The target is a DUF4406 domain-containing protein from Flavobacterium.

Target sequence: MSIKKIYIAGKVTGLPPQEVKDKFSTAQATIEKLGFEAVNPIEVVKDFDIPWDVAMRKCIKALADCDAILVLDDWNDSKVAKIEIRLAIVLELEIFYNKPDFMPVVDPNNKHYFII

Starting minibinder sequence: MSGRQEVIEEIREYMENNPVVRRAMEGLSEEDKRAIERVFESGDRVAILRLFNAFDWMSRSPGTESERERFVRAVRRVIEPYL

This is the structural model for those sequences.
């Protein structure tokens, strides 16, 4: 099974809009240079004036179509990113962390659980 | 230059010109460094992305001993099949 599509997860809310756009675009560029398709939630949503639940539904649909998730190093400060990581674990997506040594807690007898 | 080669060159730029990364690389053996080169030669996109993430993170790090140890473990995890 090959990885083709990689979803980018990271903090959006509470950051300057241009900083958010640049952060996600930088990650997208690296993914694309390596020949993967990047799924950038900033581009998926496009209009951030829409209701939060509508935006979240768009992002969940996009994540479900991916093979992997790239987790940016500010994920822990983001409610949305935490949800997306939990979904990626449940969906058994390949997980790339932008910060070394972060690993989900894994029960040796059960591969599927979340960090609380 | 292909997109993959651009990412490899970004990693090499960190190796050559970033003092924090250079200090962290002292924790890697010569065998480890040769294995990094084998990853580049292999064209394994997943391994290259994981190396890029480790080097890019280290380049932005304060460079404490704890962070250098994390970097070494992350790199060794990626290169193990190439040793």
């Amino acid at each position: 099974m090959s990885i083709k599509k990689i979803y980018i997860a990271g903090k959006v809310t509470g950051l300057p809009p241009q900083e958010v756009k640049d952060k996600f675009s930088t990650a997208q560029a690296t993914i694309e240079k390596l020949g993967f398709e990047a799924v950038n939630p900033i581009e998926v949503v496009k209009d951030f004036d829409i209701p939060w639940d509508v935006a979240m539904r768009k992002c969940i649909k996009a994540l479900a179509d991916c093979d992997a998730i790239l987790v940016l190093d500010d994920w822990n400060d983001s409610k949305v990113a935490k949800i997306e990581i939990r979904l990626a674990i449940v969906l058994e997506l390949e997980i790339f962390y932008n910060k070394p040594d972060f690993m989900p807690v894994v029960d040796p007898n059960n591969k599927h659980y979340f960090i609380i | 230059m292909s997109g993959r080669q651009e990412v490899i060159e970004e990693i090499r730029e960190y190796m050559e010109n970033n003092p924090v990364v250079r200090r962290a690389m002292e924790g890697l053996s010569e065998e480890d460094k040769r294995a990094i080169e084998r990853v580049f030669e292999s064209g394994d996109r997943v391994a290259i992305l994981r190396l890029f993430n480790a080097f890019d993170w280290m380049s932005r790090s304060p460079g404490t001993e704890s962070e250098r140890e994390r970097f070494v473990r992350a790199v060794r995890r990626v290169i193990e099949p190439y040793l």

However plausible they seem, the structures and binding effects described here are computed predictions, not measurements.

## Round 1: Gly3 and Arg50

The binder takes two substitutions, Gly3 to Tyr and Arg50 to Val. Gly3, in helix 1, only grazes the target's Lys33. Arg50, in helix 4, forms a salt bridge with target Glu94, hydrogen-bonds to the Ile95 backbone and lies against Phe96.

The variant scores far below the starting design, which remains the running best. No reliable pose emerges. Valine cannot supply arginine's polar contacts, a likely cost, though the tyrosine may contribute.

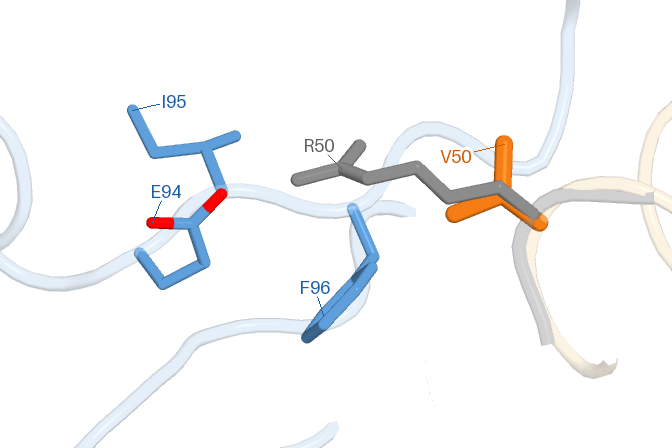
Arg50 to Val, overlaid on the earlier pose, with the old side chain gray, the new one orange and target Glu94, Ile95 and Phe96 blue. Dashes in these pictures mark polar contacts in a single prediction; the discussion ignores those that don't recur across predictions.

## Round 2: Glu6 and Arg60

Glu6 to Asn and Arg60 to Gly replace binder residues that form salt bridges with target Lys33 and Asp73, respectively.

The pair is predicted to impair binding severely and is dropped. Neither new residue keeps a steady contact, although binder Ala54 gains one with target Pro100. Lost charge pairing may be responsible, and glycine may also loosen helix 4.

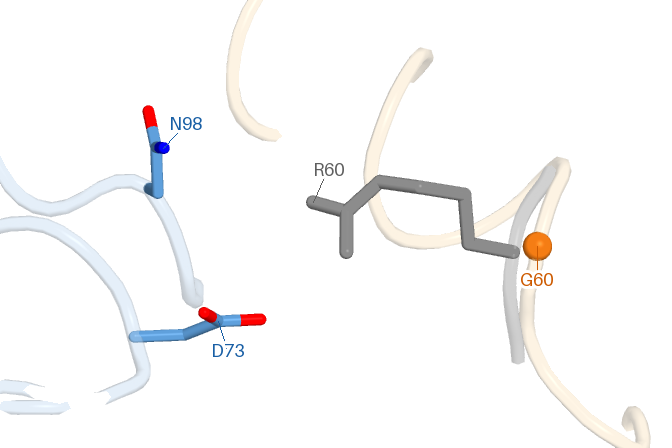
Arg60 to Gly, with target Asp73 and Asn98.

## Round 3: Arg45 and Arg70

Next come Arg45 to Pro and Arg70 to Leu. Arg45, in helix 4, hydrogen-bonds to the target backbone at Ile3, Leu34 and Gly35 and touches Phe36. Arg70, in helix 5, meets target Asp101 but lies near the like-charged Lys99.

This design outperforms the start in silico and becomes the running best. Pro45 rests on target Leu34 and Phe36, and Leu70 on Pro100 and Asp101. Binder Val46, Asn53 and Trp57 gain contacts with target Phe36, Tyr97 and Asn98, respectively. Closer nonpolar packing and relief of repulsion could both contribute.

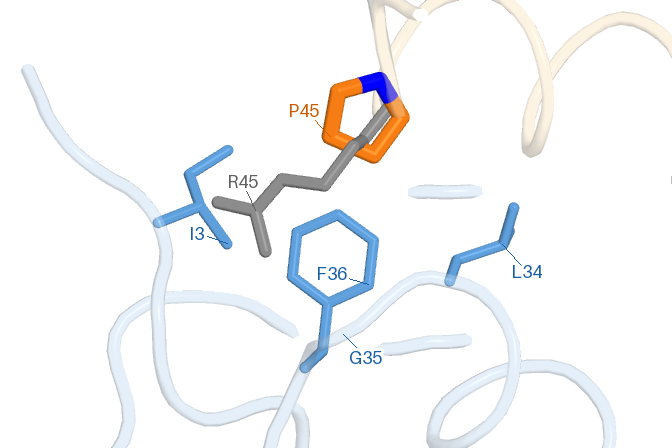
Arg45 to Pro, with target Ile3, Leu34, Gly35 and Phe36.

## Round 4: Arg4

Arg4 to Trp alters a helix 1 residue that leans on target Leu34 and shares a backbone hydrogen bond with Lys33.

The variant is expected to be a much weaker binder than the running best. It cannot be placed with confidence, perhaps because the rigid indole does not fit where a flexible chain did.

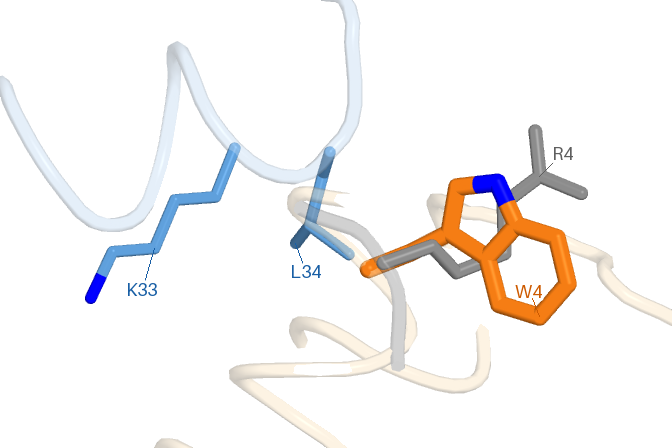
Arg4 to Trp, overlaid on the earlier pose, with target Lys33 and Leu34.

## Round 5: Arg60

Arg60 to Lys shortens the binder's salt-bridge partner for target Asp73.

Predicted binding is essentially unchanged, and arginine stays. Lysine makes no persistent contact, so the bridge itself appears dispensable, at least while a long, positive side chain remains.

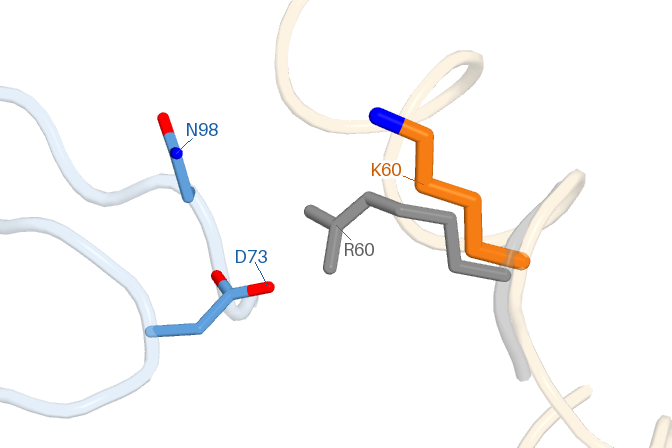
Arg60 to Lys, with target Asp73 and Asn98.

## Round 6: Arg60 and Leu70

Arg60 to Ala accompanies Leu70 to Met. The arginine pairs with target Asp73, while the leucine touches target Pro100 and Asp101.

In silico, the variant underperforms the running best by a wide margin. Ala60 has no steady partner, Met70 keeps only Asp101, and binder Trp57 loses target Asn98. Either the missing charge or the reduced packing could explain this.

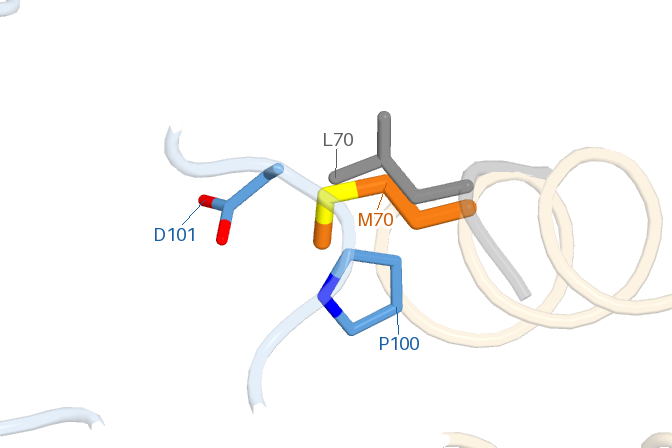
Leu70 to Met, with target Pro100 and Asp101.

## Round 7: Phe52 and Asp56

Helix 4 receives Phe52 to Tyr and Asp56 to Asn. Phe52 sits against target Thr30, and Asp56 just brushes target Asn98.

Together they score far below the running best, with no dependable pose. The added hydroxyl may lack room, or the negative charge may matter, but there are no contacts to decide the question.

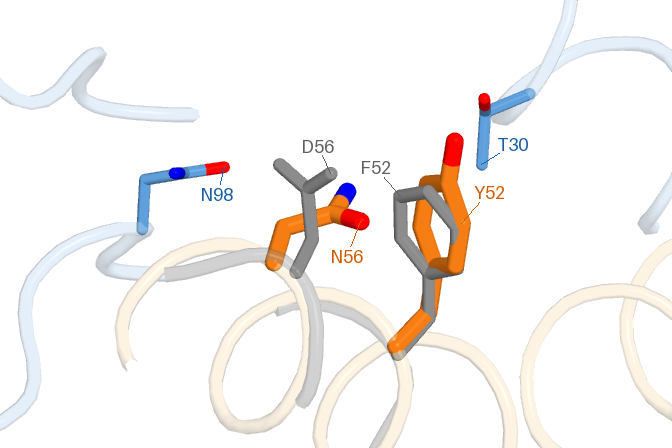
Asp56 to Asn and Phe52 to Tyr, overlaid on the earlier pose, with target Thr30 and Asn98.

## Round 8: Arg60

Arg60 to Tyr puts an aromatic ring in place of the charge that pairs with target Asp73.

This substitution alone is predicted to impair binding greatly and is discarded. No convincing complex results. Since lysine is tolerated, the position probably favors positive charge, flexibility or both.

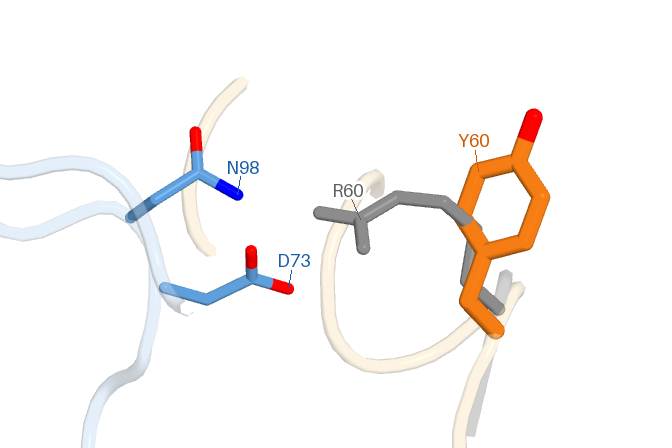
Arg60 to Tyr, overlaid on the earlier pose, with target Asp73 and Asn98.

## Round 9: Trp57 and Ala74

The substitutions are Trp57 to Asp and Ala74 to Trp. Trp57 covers the target loop at Asn98, Lys99 and Pro100, and Ala74 meets the same proline from helix 5.

A far weaker binder than the running best is expected, and its placement is uncertain. Aspartate may leave the loop uncovered, while tryptophan at 74 may crowd it.

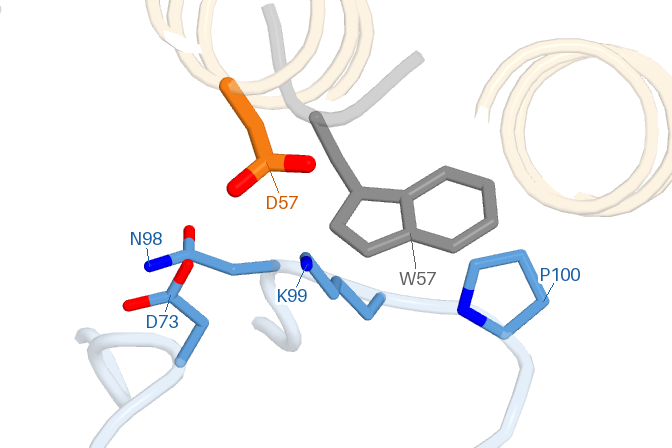
Trp57 to Asp, with target Asp73, Asn98, Lys99 and Pro100.

## Round 10: Gly3 and Asp56

Gly3 to Asp and Asp56 to Leu change residues in glancing contact with target Lys33 and Asn98, respectively.

The design scores far below the running best and has no trustworthy pose. Such light contacts do not explain the loss. Both positions figure in earlier setbacks, but never alone.

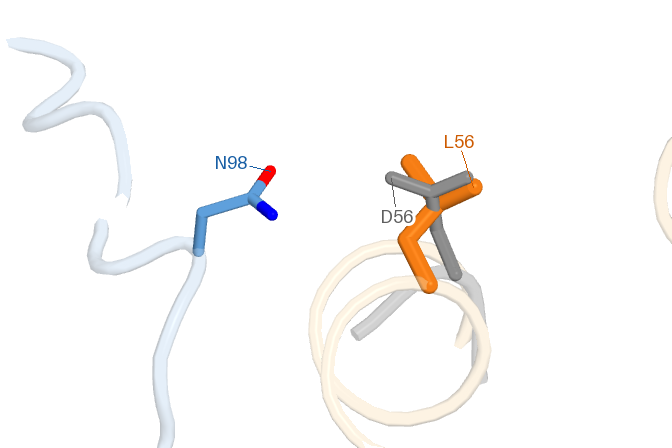
Asp56 to Leu, overlaid on the earlier pose, with target Asn98.

## Round 11: Arg77

Arg77 to Glu reverses a charge in helix 5, where the arginine now lies against target Met103.

The substitution is predicted to improve binding and joins the running best. Glu77 merely skims target Tyr97, so direct contacts offer no clear reason for the gain.

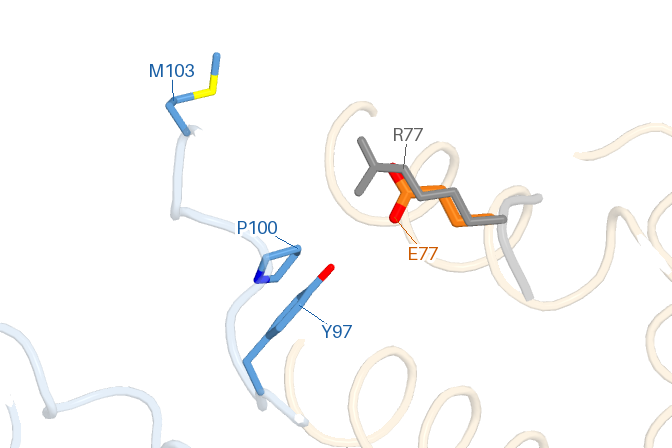
Arg77 to Glu, with target Tyr97, Pro100 and Met103.

## Round 12: Phe52 and Asn53

Phe52 to His and Asn53 to Leu alter neighbors in helix 4. Phe52 touches target Thr30, and Asn53 touches target Tyr97 and Asn98.

The pair scores above the running best, and both are carried forward. His52 keeps Thr30. Leu53 nestles among the target's Leu70, Phe96, Tyr97 and Asn98, with a backbone hydrogen bond to the last. Filling this largely nonpolar patch is a likely benefit, though the histidine's share cannot be separated.

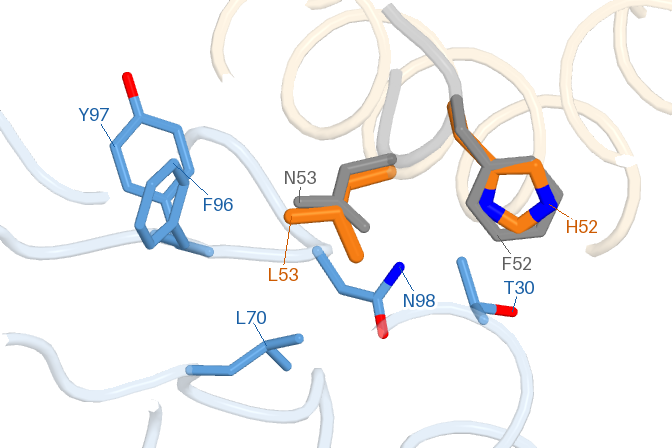
Asn53 to Leu and Phe52 to His, with target Thr30, Leu70, Phe96, Tyr97 and Asn98.

## Round 13: Glu10 and Val46

Glu10 to Trp is combined with Val46 to Ile. Glu10 forms a salt bridge with target Lys33, and Val46 contacts target Phe36 and Phe96.

The variant underperforms the running best in silico. Trp10 lies on target Thr30 and Lys33, Ile46 additionally reaches Ile3, and binder Leu70 regains Pro100. However, the salt bridge disappears, as does a hydrogen bond that binder Asp56 makes to target Asn98 in the running best. The extra packing may not repay these polar losses.

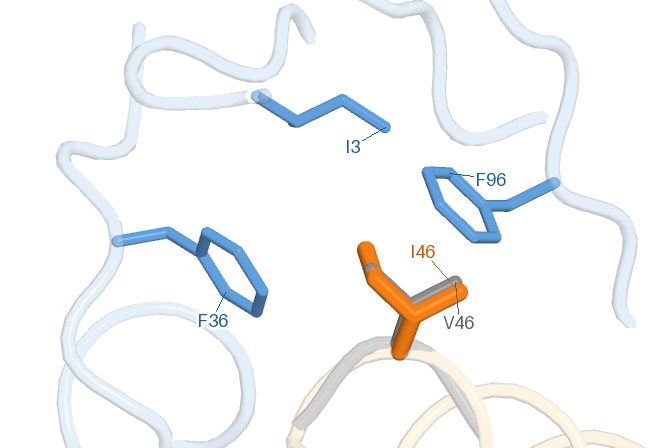
Val46 to Ile, with target Ile3, Phe36 and Phe96.

## Round 14: Arg4 and Glu77

This round makes Arg4 to Val and Glu77 to Asp. Arg4 contacts target Leu34 and the Lys33 backbone, while Glu77 hardly reaches target Tyr97.

The result scores level with the running best, and neither is kept. Val4 preserves both interactions, and Asp77 has no stable contact. Position 4 seems to depend on fit more than charge, consistent with the earlier tryptophan result.

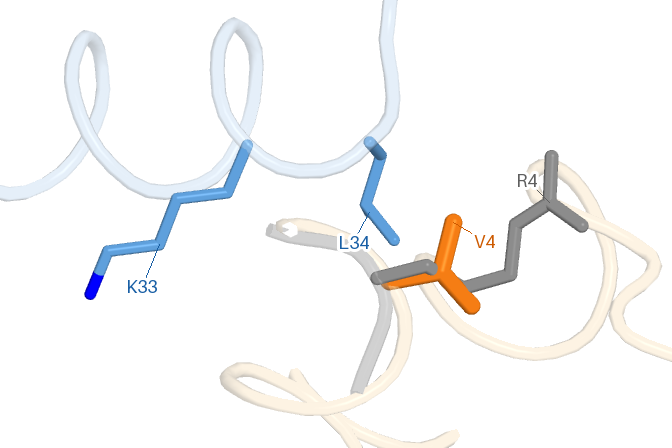
Arg4 to Val, with target Lys33 and Leu34.

## Round 15: Pro62 and Glu77

Pro62 to Gly changes a binder loop residue with no lasting target contact, and Glu77 to Arg restores the original residue at the fringe of target Tyr97.

Binding is predicted to stay about the same, so the running best stands. Arg77 grazes target Tyr97 and Met103, binder Leu70 picks up Pro100, and binder Asp56 loses its hydrogen bond to Asn98. Glutamate's earlier advantage may therefore depend on the surrounding sequence.

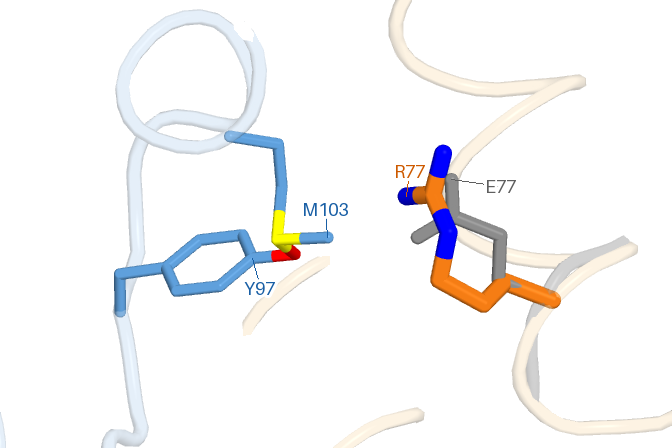
Glu77 to Arg, with target Tyr97 and Met103.

## Round 16: Val7

Val7 to Ile enlarges a binder side chain set against Thr30, Lys33 and Leu34 of the target helix.

The variant matches the running best in silico, and valine stays. Isoleucine touches the same residues, suggesting that its extra carbon is accommodated but adds little.

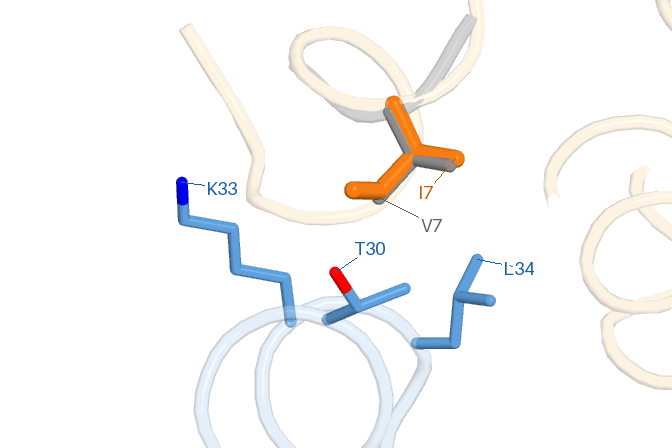
Val7 to Ile, with target Thr30, Lys33 and Leu34.

## Round 17: Ile48 and Leu53

Ile48 to Trp comes with Leu53 to Gln. Ile48 rests on target Leu34, and Leu53 on target Leu70, Phe96, Tyr97 and Asn98.

This design is expected to be a weaker binder than the running best. Trp48 still reaches only Leu34. Gln53 and binder Arg60 gain hydrogen bonds to target Asn98, but the glutamine loses Phe96 and Tyr97. Packing against those aromatic residues may be worth more than the new bonds, although tryptophan's bulk could also cost something.

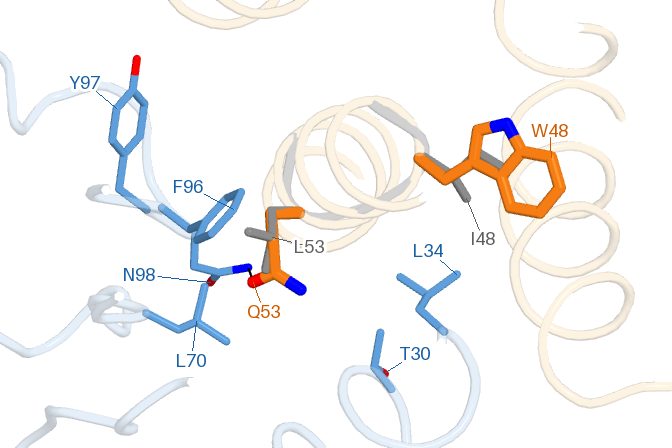
Leu53 to Gln and Ile48 to Trp, with target Thr30, Leu34, Leu70, Phe96, Tyr97 and Asn98.

## What the predictions favor

The best design overall comes from round 12 and scores far above the start. It carries Arg45 to Pro, Phe52 to His, Asn53 to Leu, Arg70 to Leu and Arg77 to Glu.

Final sequence: MSGRQEVIEEIREYMENNPVVRRAMEGLSEEDKRAIERVFESGDPVAILRLHLAFDWMSRSPGTESERELFVRAVREVIEPYL

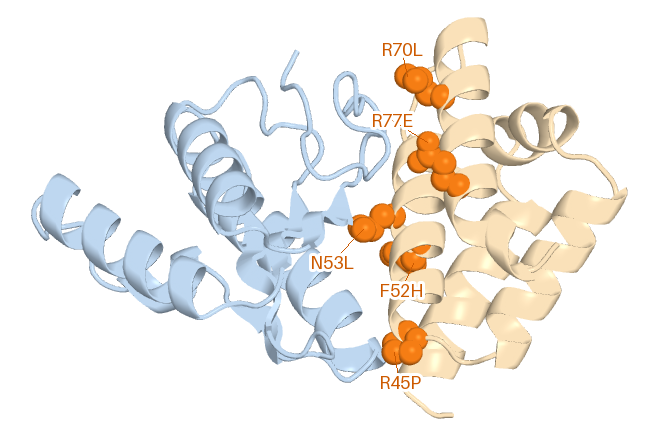
The final complex, with the target pale blue, the binder pale orange and side chains that differ from the start as orange spheres.

The predictions favor a nonpolar face on binder helix 4. Pro45, Val46, Ile48 and Leu49 cover target Leu34, Phe36 and Phe96, Leu53 extends this surface to target Leu70 and Tyr97, and Trp57 and the small Ala74 meet target Pro100. On helix 1, valine or isoleucine suits position 7, and arginine or valine position 4.

Complementary polar groups surround this core: binder Glu6 and Glu10 face target Lys33, Arg50 faces Glu94, and Asp56 faces Asn98. Position 60, near target Asp73, does best with arginine or lysine.

The clearest things to avoid are tryptophan at 4 and tyrosine at 60. Paired substitutions also caution, less directly, against replacing Gly3 or Asp56, placing positive charge beside target Lys99, adding bulky rings at 10, 48 or 74, and trading the packing at 53 or 57 for polar side chains.